The target was a UDP-glycosyltransferase/glycogen phosphorylase from Dichomitus squalens, with this sequence: MPSGAFEAVKAEMPSSKETVSDESHAQEVLAFLDRSLASHGEKSVIYVFFGSLFWPTDPKKLYAVLGVLMDRNIPFVMSEAAVLSKRLPKEVQEKVVQYGYGLVSKWVPQQALLDHPATGWSLSHGGHNSTLETIMAGVPTIVWPIIADQPMNATYLSEDLDVAYELIEVRNGTGAGKIFRNGRVPIATIDAVKAEMGEILDRAFGEDGRRKRENLQRLRKTLQEAWSEHGVARREVEAFLDDL

The starting design was a 75-residue minibinder: MFRLRREFRFKSADGEDVIVRLYANPDMVRITVSADGFTATVFLDKDDPDLNPDYVLENIMLLVFGVLARVARRR

In silico complex, binder last:
């Protein structure tokens, strides 16, 4: 069974036990995306996820980011599928329900979501698989690095390739020290997270974000044919491993 | 020690040749990606039970990002 970032249409390859519940979650997510497309337009939705394992270590910063999305009338889908995920506090869940344009799901049909015309941005930890999957779907990312080793991808994508944003103020504990590449010291408070998220959203839904999306399409084109199911990269790697 | 086993290339959106080379010795795999004079390298253990095409392709793509980022910085 092929896996990886460039498997386009079968995003939610079932593990084993998730047949009926996955179909119900998929229907709910796709209906939400259709509704958001109708009400908020193309590329309006932010997809929030942290891969298969990790979750923010200070979840109050996540709740603050969701609050900023709701205050700005930005529709979102958040996955709680990660092993280390924590349920939203009841008060936050109630705010999301009252808001009406947020959906939180234990399971998400990820490739169908990324391919949906309503999906405009992802917000994720910047892991290798997540980065590849979003690029191949043409969806730019706001990176929330959780582990210090993840910032290398964030730097390449945000500063050098100009296809992403990086959240700095979400760092905490030992990760909140001076950032050597630019000398910046995170303030790392809830208010700093809110301010940074607001500034990024202003850029993401404006001209700066349109430029980053255009840059992402060029990066996607670089990889798309070679990484396809019959592309040169896959063929050569398979041949290499067969003879190893 | 390391012998070149496979080599392939593709074009970036800006027309750069991106060249991937796959090497092996008895214990290890070495992967290099080059563009515009920059090269990035990773080593993988042959005995890694997760050594499969998707894992290798993920490593190649990471090297591609690193090399293309360096090309972009030069401009």
């Amino acid at each position: 069974m092929p896996s990886g970032a460039f498997e386009a249409v079968k995003a939610e390859m079932p593990s084993s036990k998730e047949t009926v519940s996955d179909e119900s979650h998929a229907q709910e997510v796709l209906a939400f995306l259709d509704r958001s497309l109708a009400s908020h337009g193309e590329k309006s939705v932010i997809y929030v996820f942290f891969g298969s394992l990790f979750w923010p270590t200070d979840p109050k910063k996540l709740y603050a980011v969701l609050g900023v999305l709701m205050d700005r009338n930005i529709p979102f889908v958040m996955s709680e599928a990660a092993v280390l995920s924590k349920r939203l506090p009841k008060e936050v869940q109630e705010k999301v329900v009252q808001y009406g344009y947020g959906l939180v799901s234990k399971w998400v049909p990820q490739q169908a979501l990324l391919d949906h015309p309503a999906t405009g941005w992802s917000l994720s930890h910047g892991g290798h698989n997540s980065t590849l999957e979003t690029i191949m779907a043409g969806v730019p990312t706001i990176v929330w690095p959780i582990i210090a080793d993840q910032p290398m991808n964030a730097t390449y994508l945000s500063e050098d390739l100009d296809v992403a944003y990086e959240l700095i103020e979400v760092r905490n504990g030992t990760g909140a020290g001076k950032i050597f590449r630019n000398g910046r010291v995170p303030i790392a408070t809830i208010d700093a997270v809110k301010a940074e998220m607001g500034e990024i959203l202003d850029r993401a839904f404006g001209e700066d974000g349109r430029r980053k999306r255009e840059n992402l399409q060029r990066l996607r084109k670089t990889l798309q044919e070679a990484w396809s199911e019959h592309g040169v990269a896959r063929r050569e790697v398979e041949a290499f491993l067969d003879d190893l | 020690m390391f012998r070149l086993r496979r080599e392939f290339r593709f074009k970036s959106a800006d027309g750069e040749d991106v060249i991937v080379r796959l090497y092996a010795n008895p214990d290890m795999v070495r992967i290099t990606v080059s563009a515009d004079g920059f090269t990035a390298t990773v080593f993988l253990d042959k005995d890694d039970p997760d050594l499969n095409p998707d894992y290798v392709l993920e490593n190649i793509m990471l090297l591609v990002f690193g090399v293309l980022a360096r090309v972009a910085r030069r401009r």

The site was mostly helical. The binder's strands lay across the target's C-terminal region, from R218 to L244, while its long helix ran from target L241 past W227 and H128 to D160. Much of the contact was hydrophobic, with salt bridges from binder R6, D54 and R73 to target E236, R234 and D160, respectively. All structures and binding effects described here came from computation, not experiment.

The first design made the substitution P53T in the binder's helix, where proline rested against target E238 and L241. Predicted binding was unchanged. Threonine touched target V237 and E238, apparently an even trade, and the starting design remained the current lead.

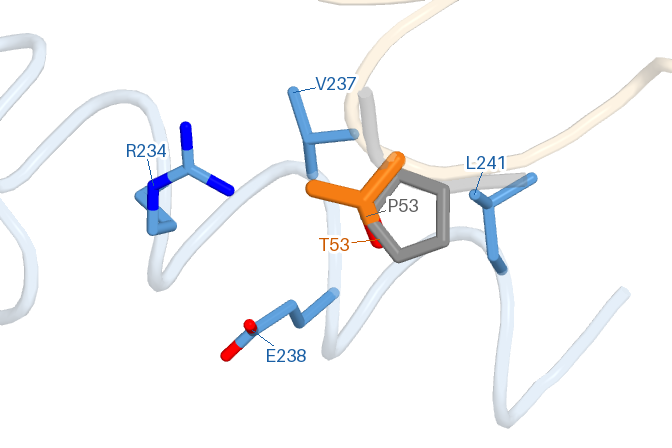
P53T near target R234, V237, E238 and L241, with the old side chain gray, the new one orange and target residues blue. Only one of the repeated predictions is pictured each time, with dashes for its possible hydrogen bonds; only those that persist from model to model count as bonds in the text.

F10Y added a hydroxyl to a first-strand ring that contacted target T222, A226 and W227. Predicted binding was reduced. Tyrosine kept only A226, and binder I60 lost target W227. The polar hydroxyl may have been hard to accommodate in this largely nonpolar spot.

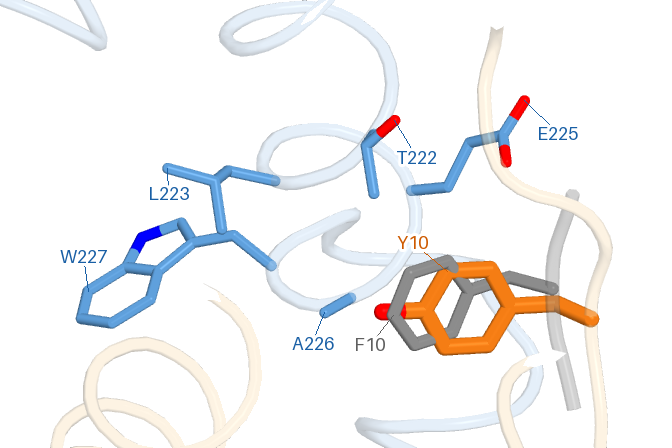
F10Y beside target T222, A226 and W227.

Next came G66E, at a helix glycine that only grazed target Y156. This improved predicted binding and became the current lead. Glutamate lay against the tyrosine, probably supplying surface that glycine lacked, and it may also have steadied the helix.

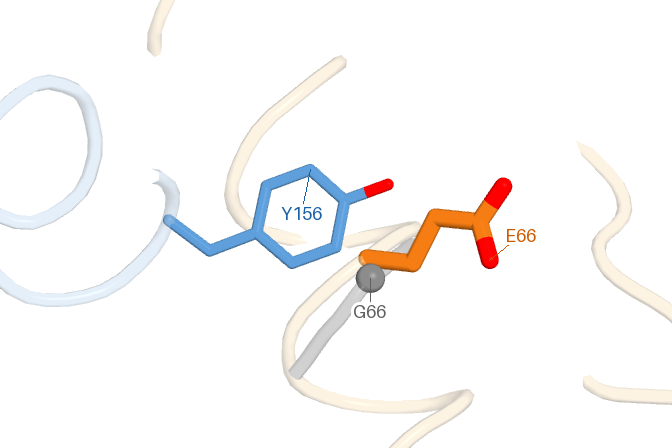
G66E beside target Y156.

F10L put an aliphatic side chain in place of the ring that touched target T222, A226 and W227. The design was set aside with reduced predicted binding. Leucine reached only A226, and neighboring contacts shifted both ways, so in this setting the smaller residue may have covered too little.

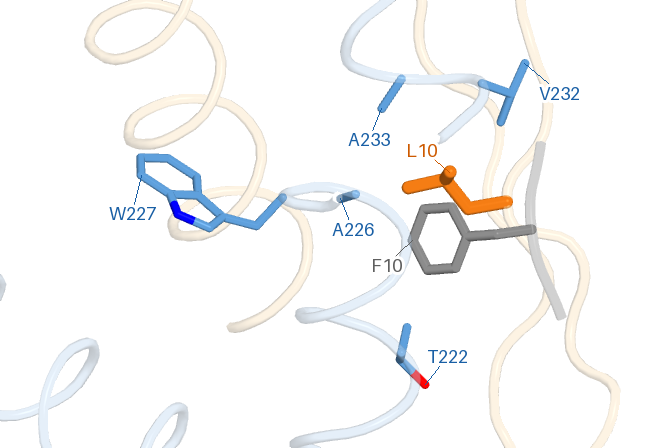
F10L near target T222, A226 and W227.

L68P replaced a helix leucine in light contact with target L161, L219 and T222. Predicted binding fell sharply. Proline still brushed the two leucines, but binder F8 and F10 lost contacts. Lacking a backbone NH, proline probably distorted the helix and unsettled the adjacent strand.

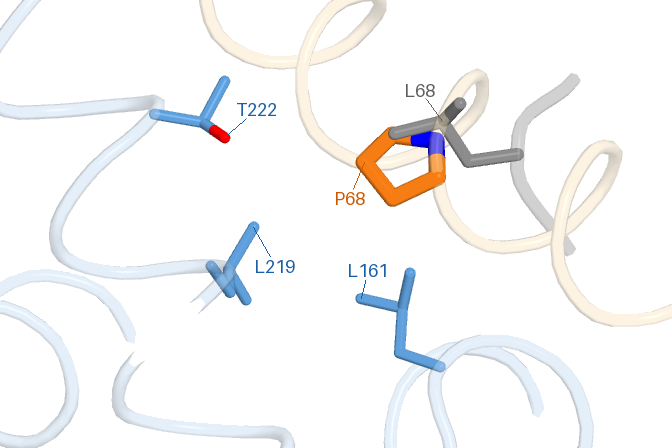
L68P near target L161, L219 and T222.

L62W enlarged a helix residue whose only partner was target H128. Predicted binding improved, making this the current lead. The indole spread over target H128, T131, L132 and N153, plausibly filling space that leucine left open. Elsewhere, binder S12, M61 and V64 gained contacts, while F10 drew away from target T222 and W227.

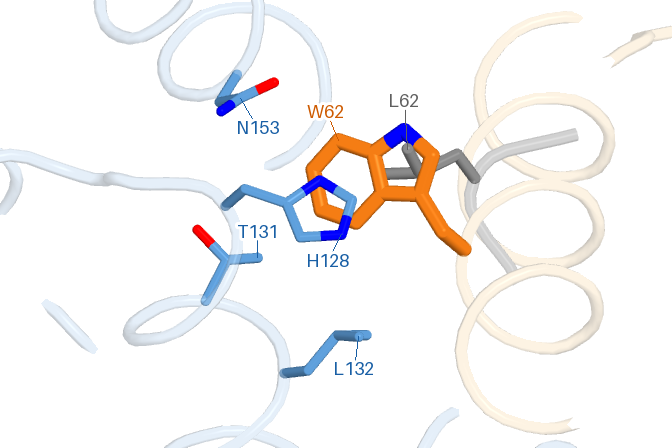
L62W among target H128, T131, L132 and N153.

V56S changed a helix valine seated on target V237 and L241. The result was a reduction in predicted binding. Serine scarcely reached either residue, and was presumably too small and polar for this hydrophobic patch.

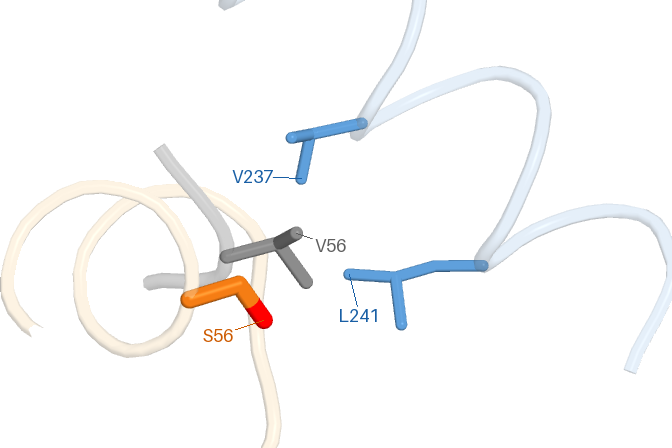
V56S beside target V237 and L241.

V18I lengthened a second-strand residue with no stable target contact. Predicted binding stayed level, and the substitution was not kept. Isoleucine just brushed target T222, probably too lightly to matter.

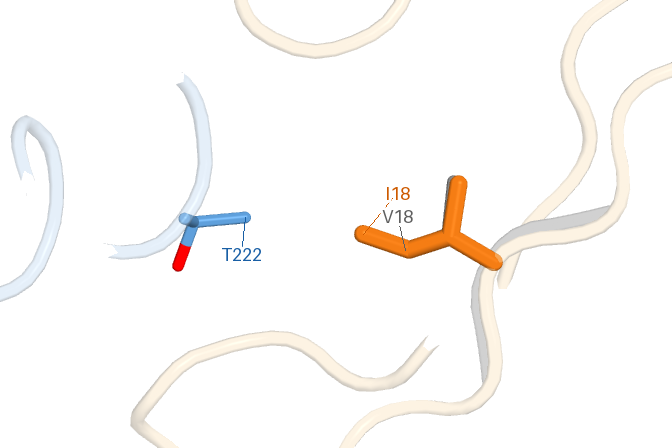
V18I near target T222.

M1G removed the binder's N-terminal side chain, which had no consistent partner on the target. Predicted binding was unaffected. Glycine found no partner either, and the current lead stood.

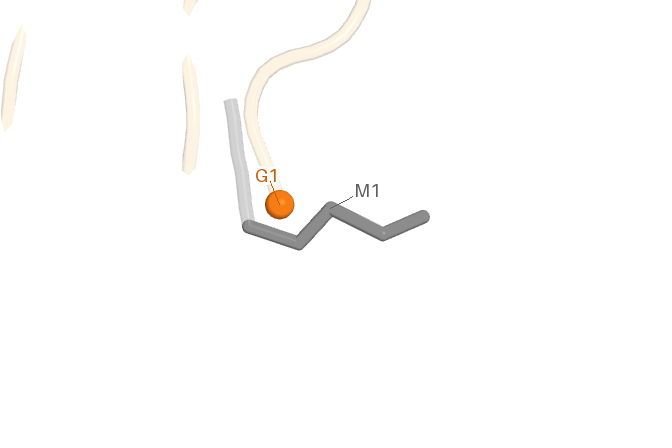
M1G, with no target residue close enough to be drawn.

F8M+K46L altered a strand phenylalanine lying on target V232, A233 and E236, and a loop lysine lying on target L244. Together they reduced predicted binding. Methionine lost V232, and leucine made only glancing contact with L244. Either loss could have been responsible.

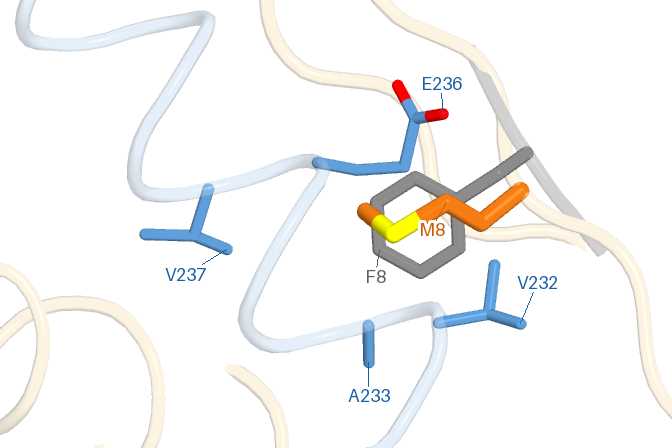
F8M near target V232, A233, E236 and V237.

Y55L replaced a helix tyrosine that made no lasting contact with the target. There was no real change in predicted binding. Leucine also stayed clear of the interface, and the design was not taken forward.

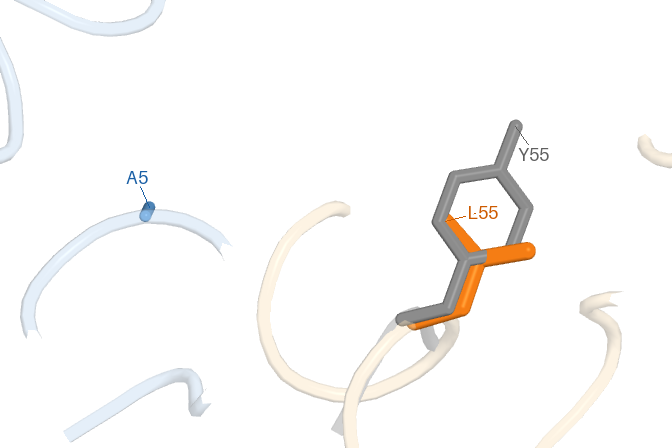
Y55L near target A5.

A13L+W62T changed a loop alanine that touched target R218 and hydrogen-bonded through its backbone to target T222, along with the tryptophan spanning target H128, T131, L132 and N153. Predicted binding was greatly reduced. Threonine retained only H128, leucine merely skimmed target L219, and both the backbone hydrogen bond and binder D14's salt bridge to target R218 disappeared. Losing the indole probably contributed, though the loop was disturbed too.

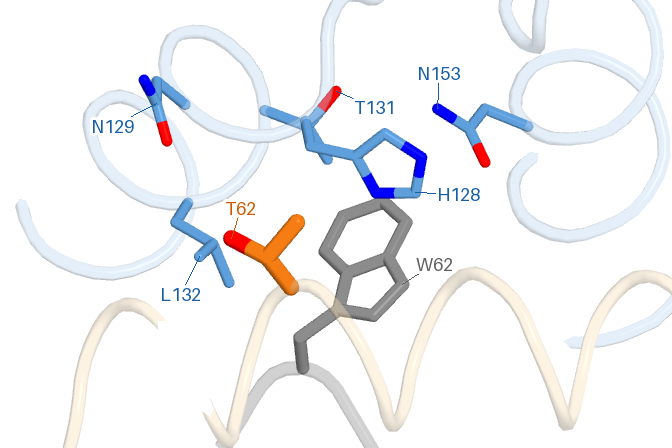
W62T among target H128, T131, L132 and N153.

E66R reversed the charge of the residue lying against target Y156. Predicted binding held steady, so glutamate stayed. Arginine leaned on the same ring, suggesting that the sign of the charge mattered little.

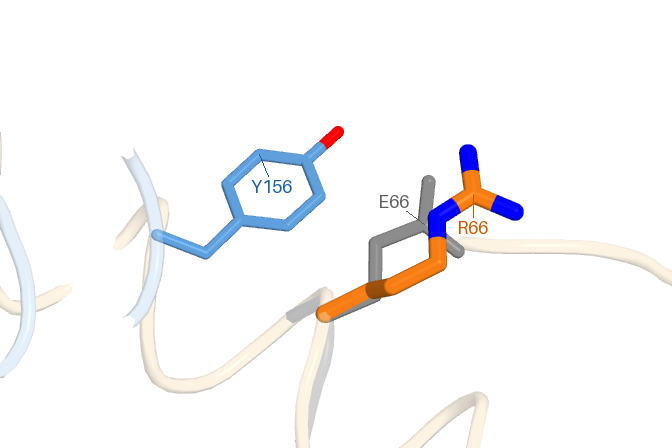
E66R beside target Y156.

E66I exchanged that same glutamate on target Y156 for a branched hydrocarbon. This too left predicted binding unchanged, and the current lead was retained. Isoleucine preserved the contact. With acidic, basic and nonpolar residues performing alike, the advantage over glycine seemed to come from simply having a side chain there.

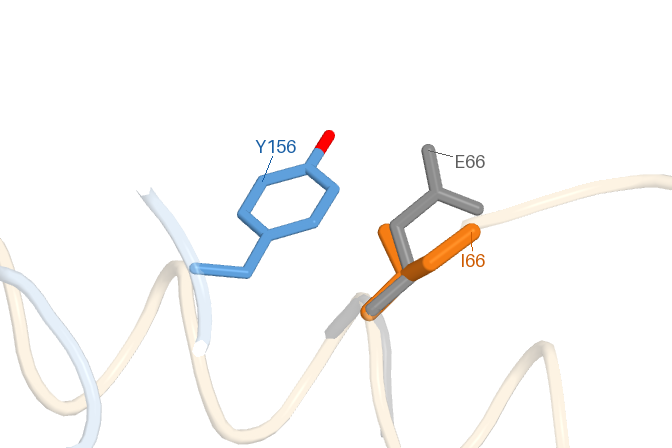
E66I beside target Y156.

R73K replaced the arginine near the helix's end that formed a salt bridge with target D160. Predicted binding was about the same, and arginine was kept. Lysine still touched D160 without the bridge, suggesting that this peripheral ion pair contributed little.

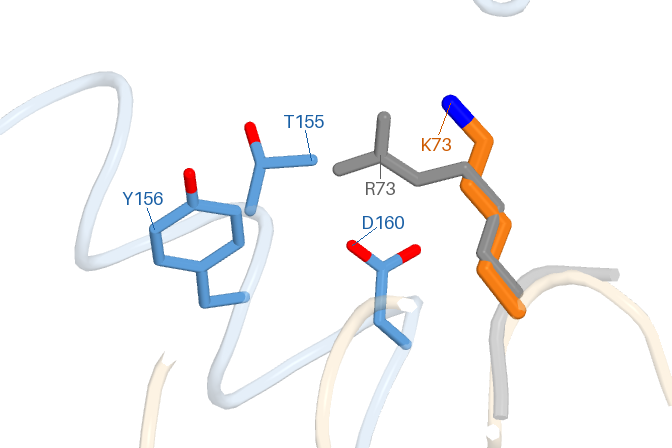
R73K near target T155, Y156 and D160.

D14E+A69M lengthened a loop aspartate salt-bridged to target R218 and a helix alanine tucked against target Y156 and L161. A large reduction in predicted binding followed. Glutamate lost the bridge, and although methionine kept both of alanine's partners, binder F65 and E66 came off Y156. Methionine may have wedged the helix away, but the two effects could not be separated.

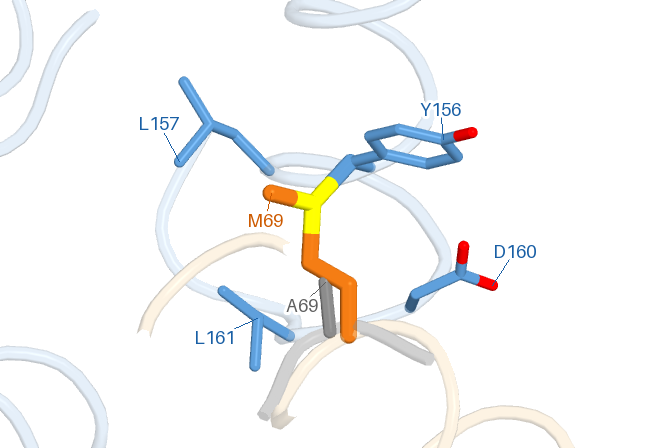
A69M among target Y156, L157, D160 and L161.

L22R put a charge in the second strand, where leucine rested on target V237 and F240. Predicted binding dropped steeply. Arginine kept F240 and formed a salt bridge with target D243, but it lost V237, and binder R5 and R6 lost F240. The new ion pair apparently could not pay for disrupting a hydrophobic cluster.

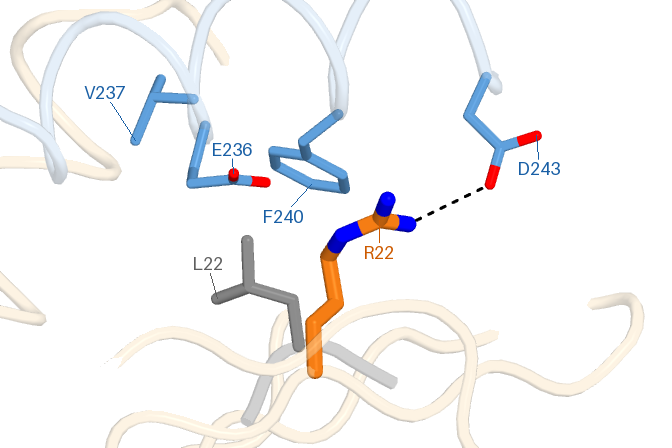
L22R among target E236, V237, F240 and D243.

F10L+P53T combined two earlier substitutions. By now F10 only grazed target T222, while P53 still lay on target E238 and L241. Predicted binding improved, and this became the current lead. Leucine contacted target A226, threonine contacted target V237 and E238, and binder A13 gained target K221. Neither substitution had helped alone, but both had been tried before L62W. With the phenylalanine already largely disengaged, replacing it may have cost less, although the contacts did not clearly explain the gain or assign it to either substitution.

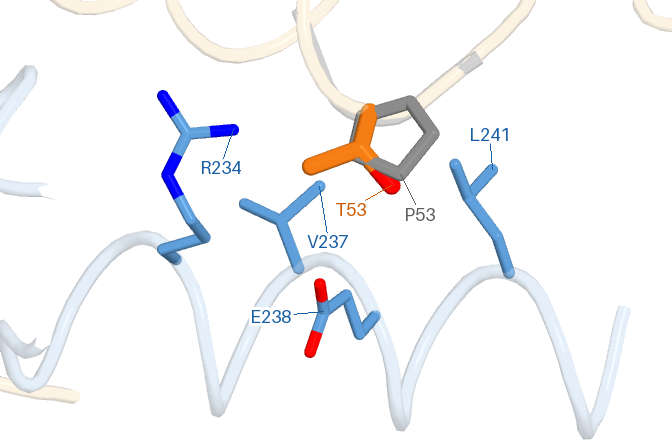
P53T near target R234, V237, E238 and L241.

That design was the best overall. It carried F10L+P53T+L62W+G66E, with a confidently modelled interface and predicted binding greatly improved over the start. Its sequence was: MFRLRREFRLKSADGEDVIVRLYANPDMVRITVSADGFTATVFLDKDDPDLNTDYVLENIMWLVFEVLARVARRR

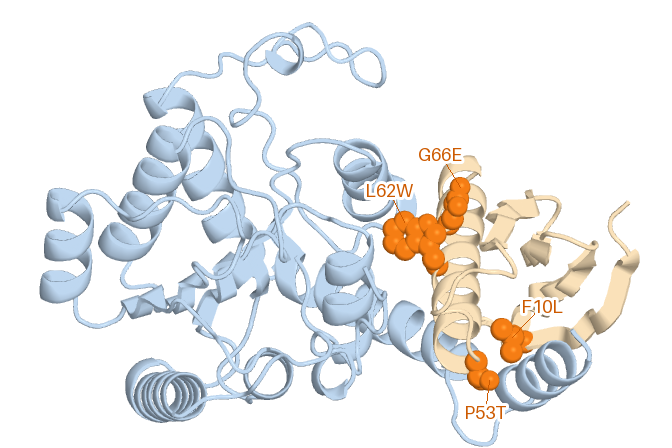
The final complex, with the target pale blue, the binder pale orange and the side chains that differ from the start as orange spheres.

For this target, the predictions favored a broad hydrophobic interface shared between the binder's helix and strands. They favored a large aromatic at binder position 62, covering target H128, T131, L132 and N153, and nonpolar residues at 22 and 56 against target V237, F240 and L241. Position 66 did better with a side chain on target Y156, whether charged or not. Position 10 depended on context, with leucine favored only alongside T53 in the design already carrying W62. Binder L57, M61 and F65 also made extensive modelled contacts, but were never varied.

The predictions argued against proline at 68, serine at 56, tyrosine at 10 and arginine at 22, even with a new salt bridge. On the weaker evidence of paired substitutions, they also favored keeping F8, K46, the small A13 and A69, and the short D14. Positions 1, 18, 55 and 73 tolerated the changes tried, while the clearest predicted gains came from better covering the target around H128 and Y156.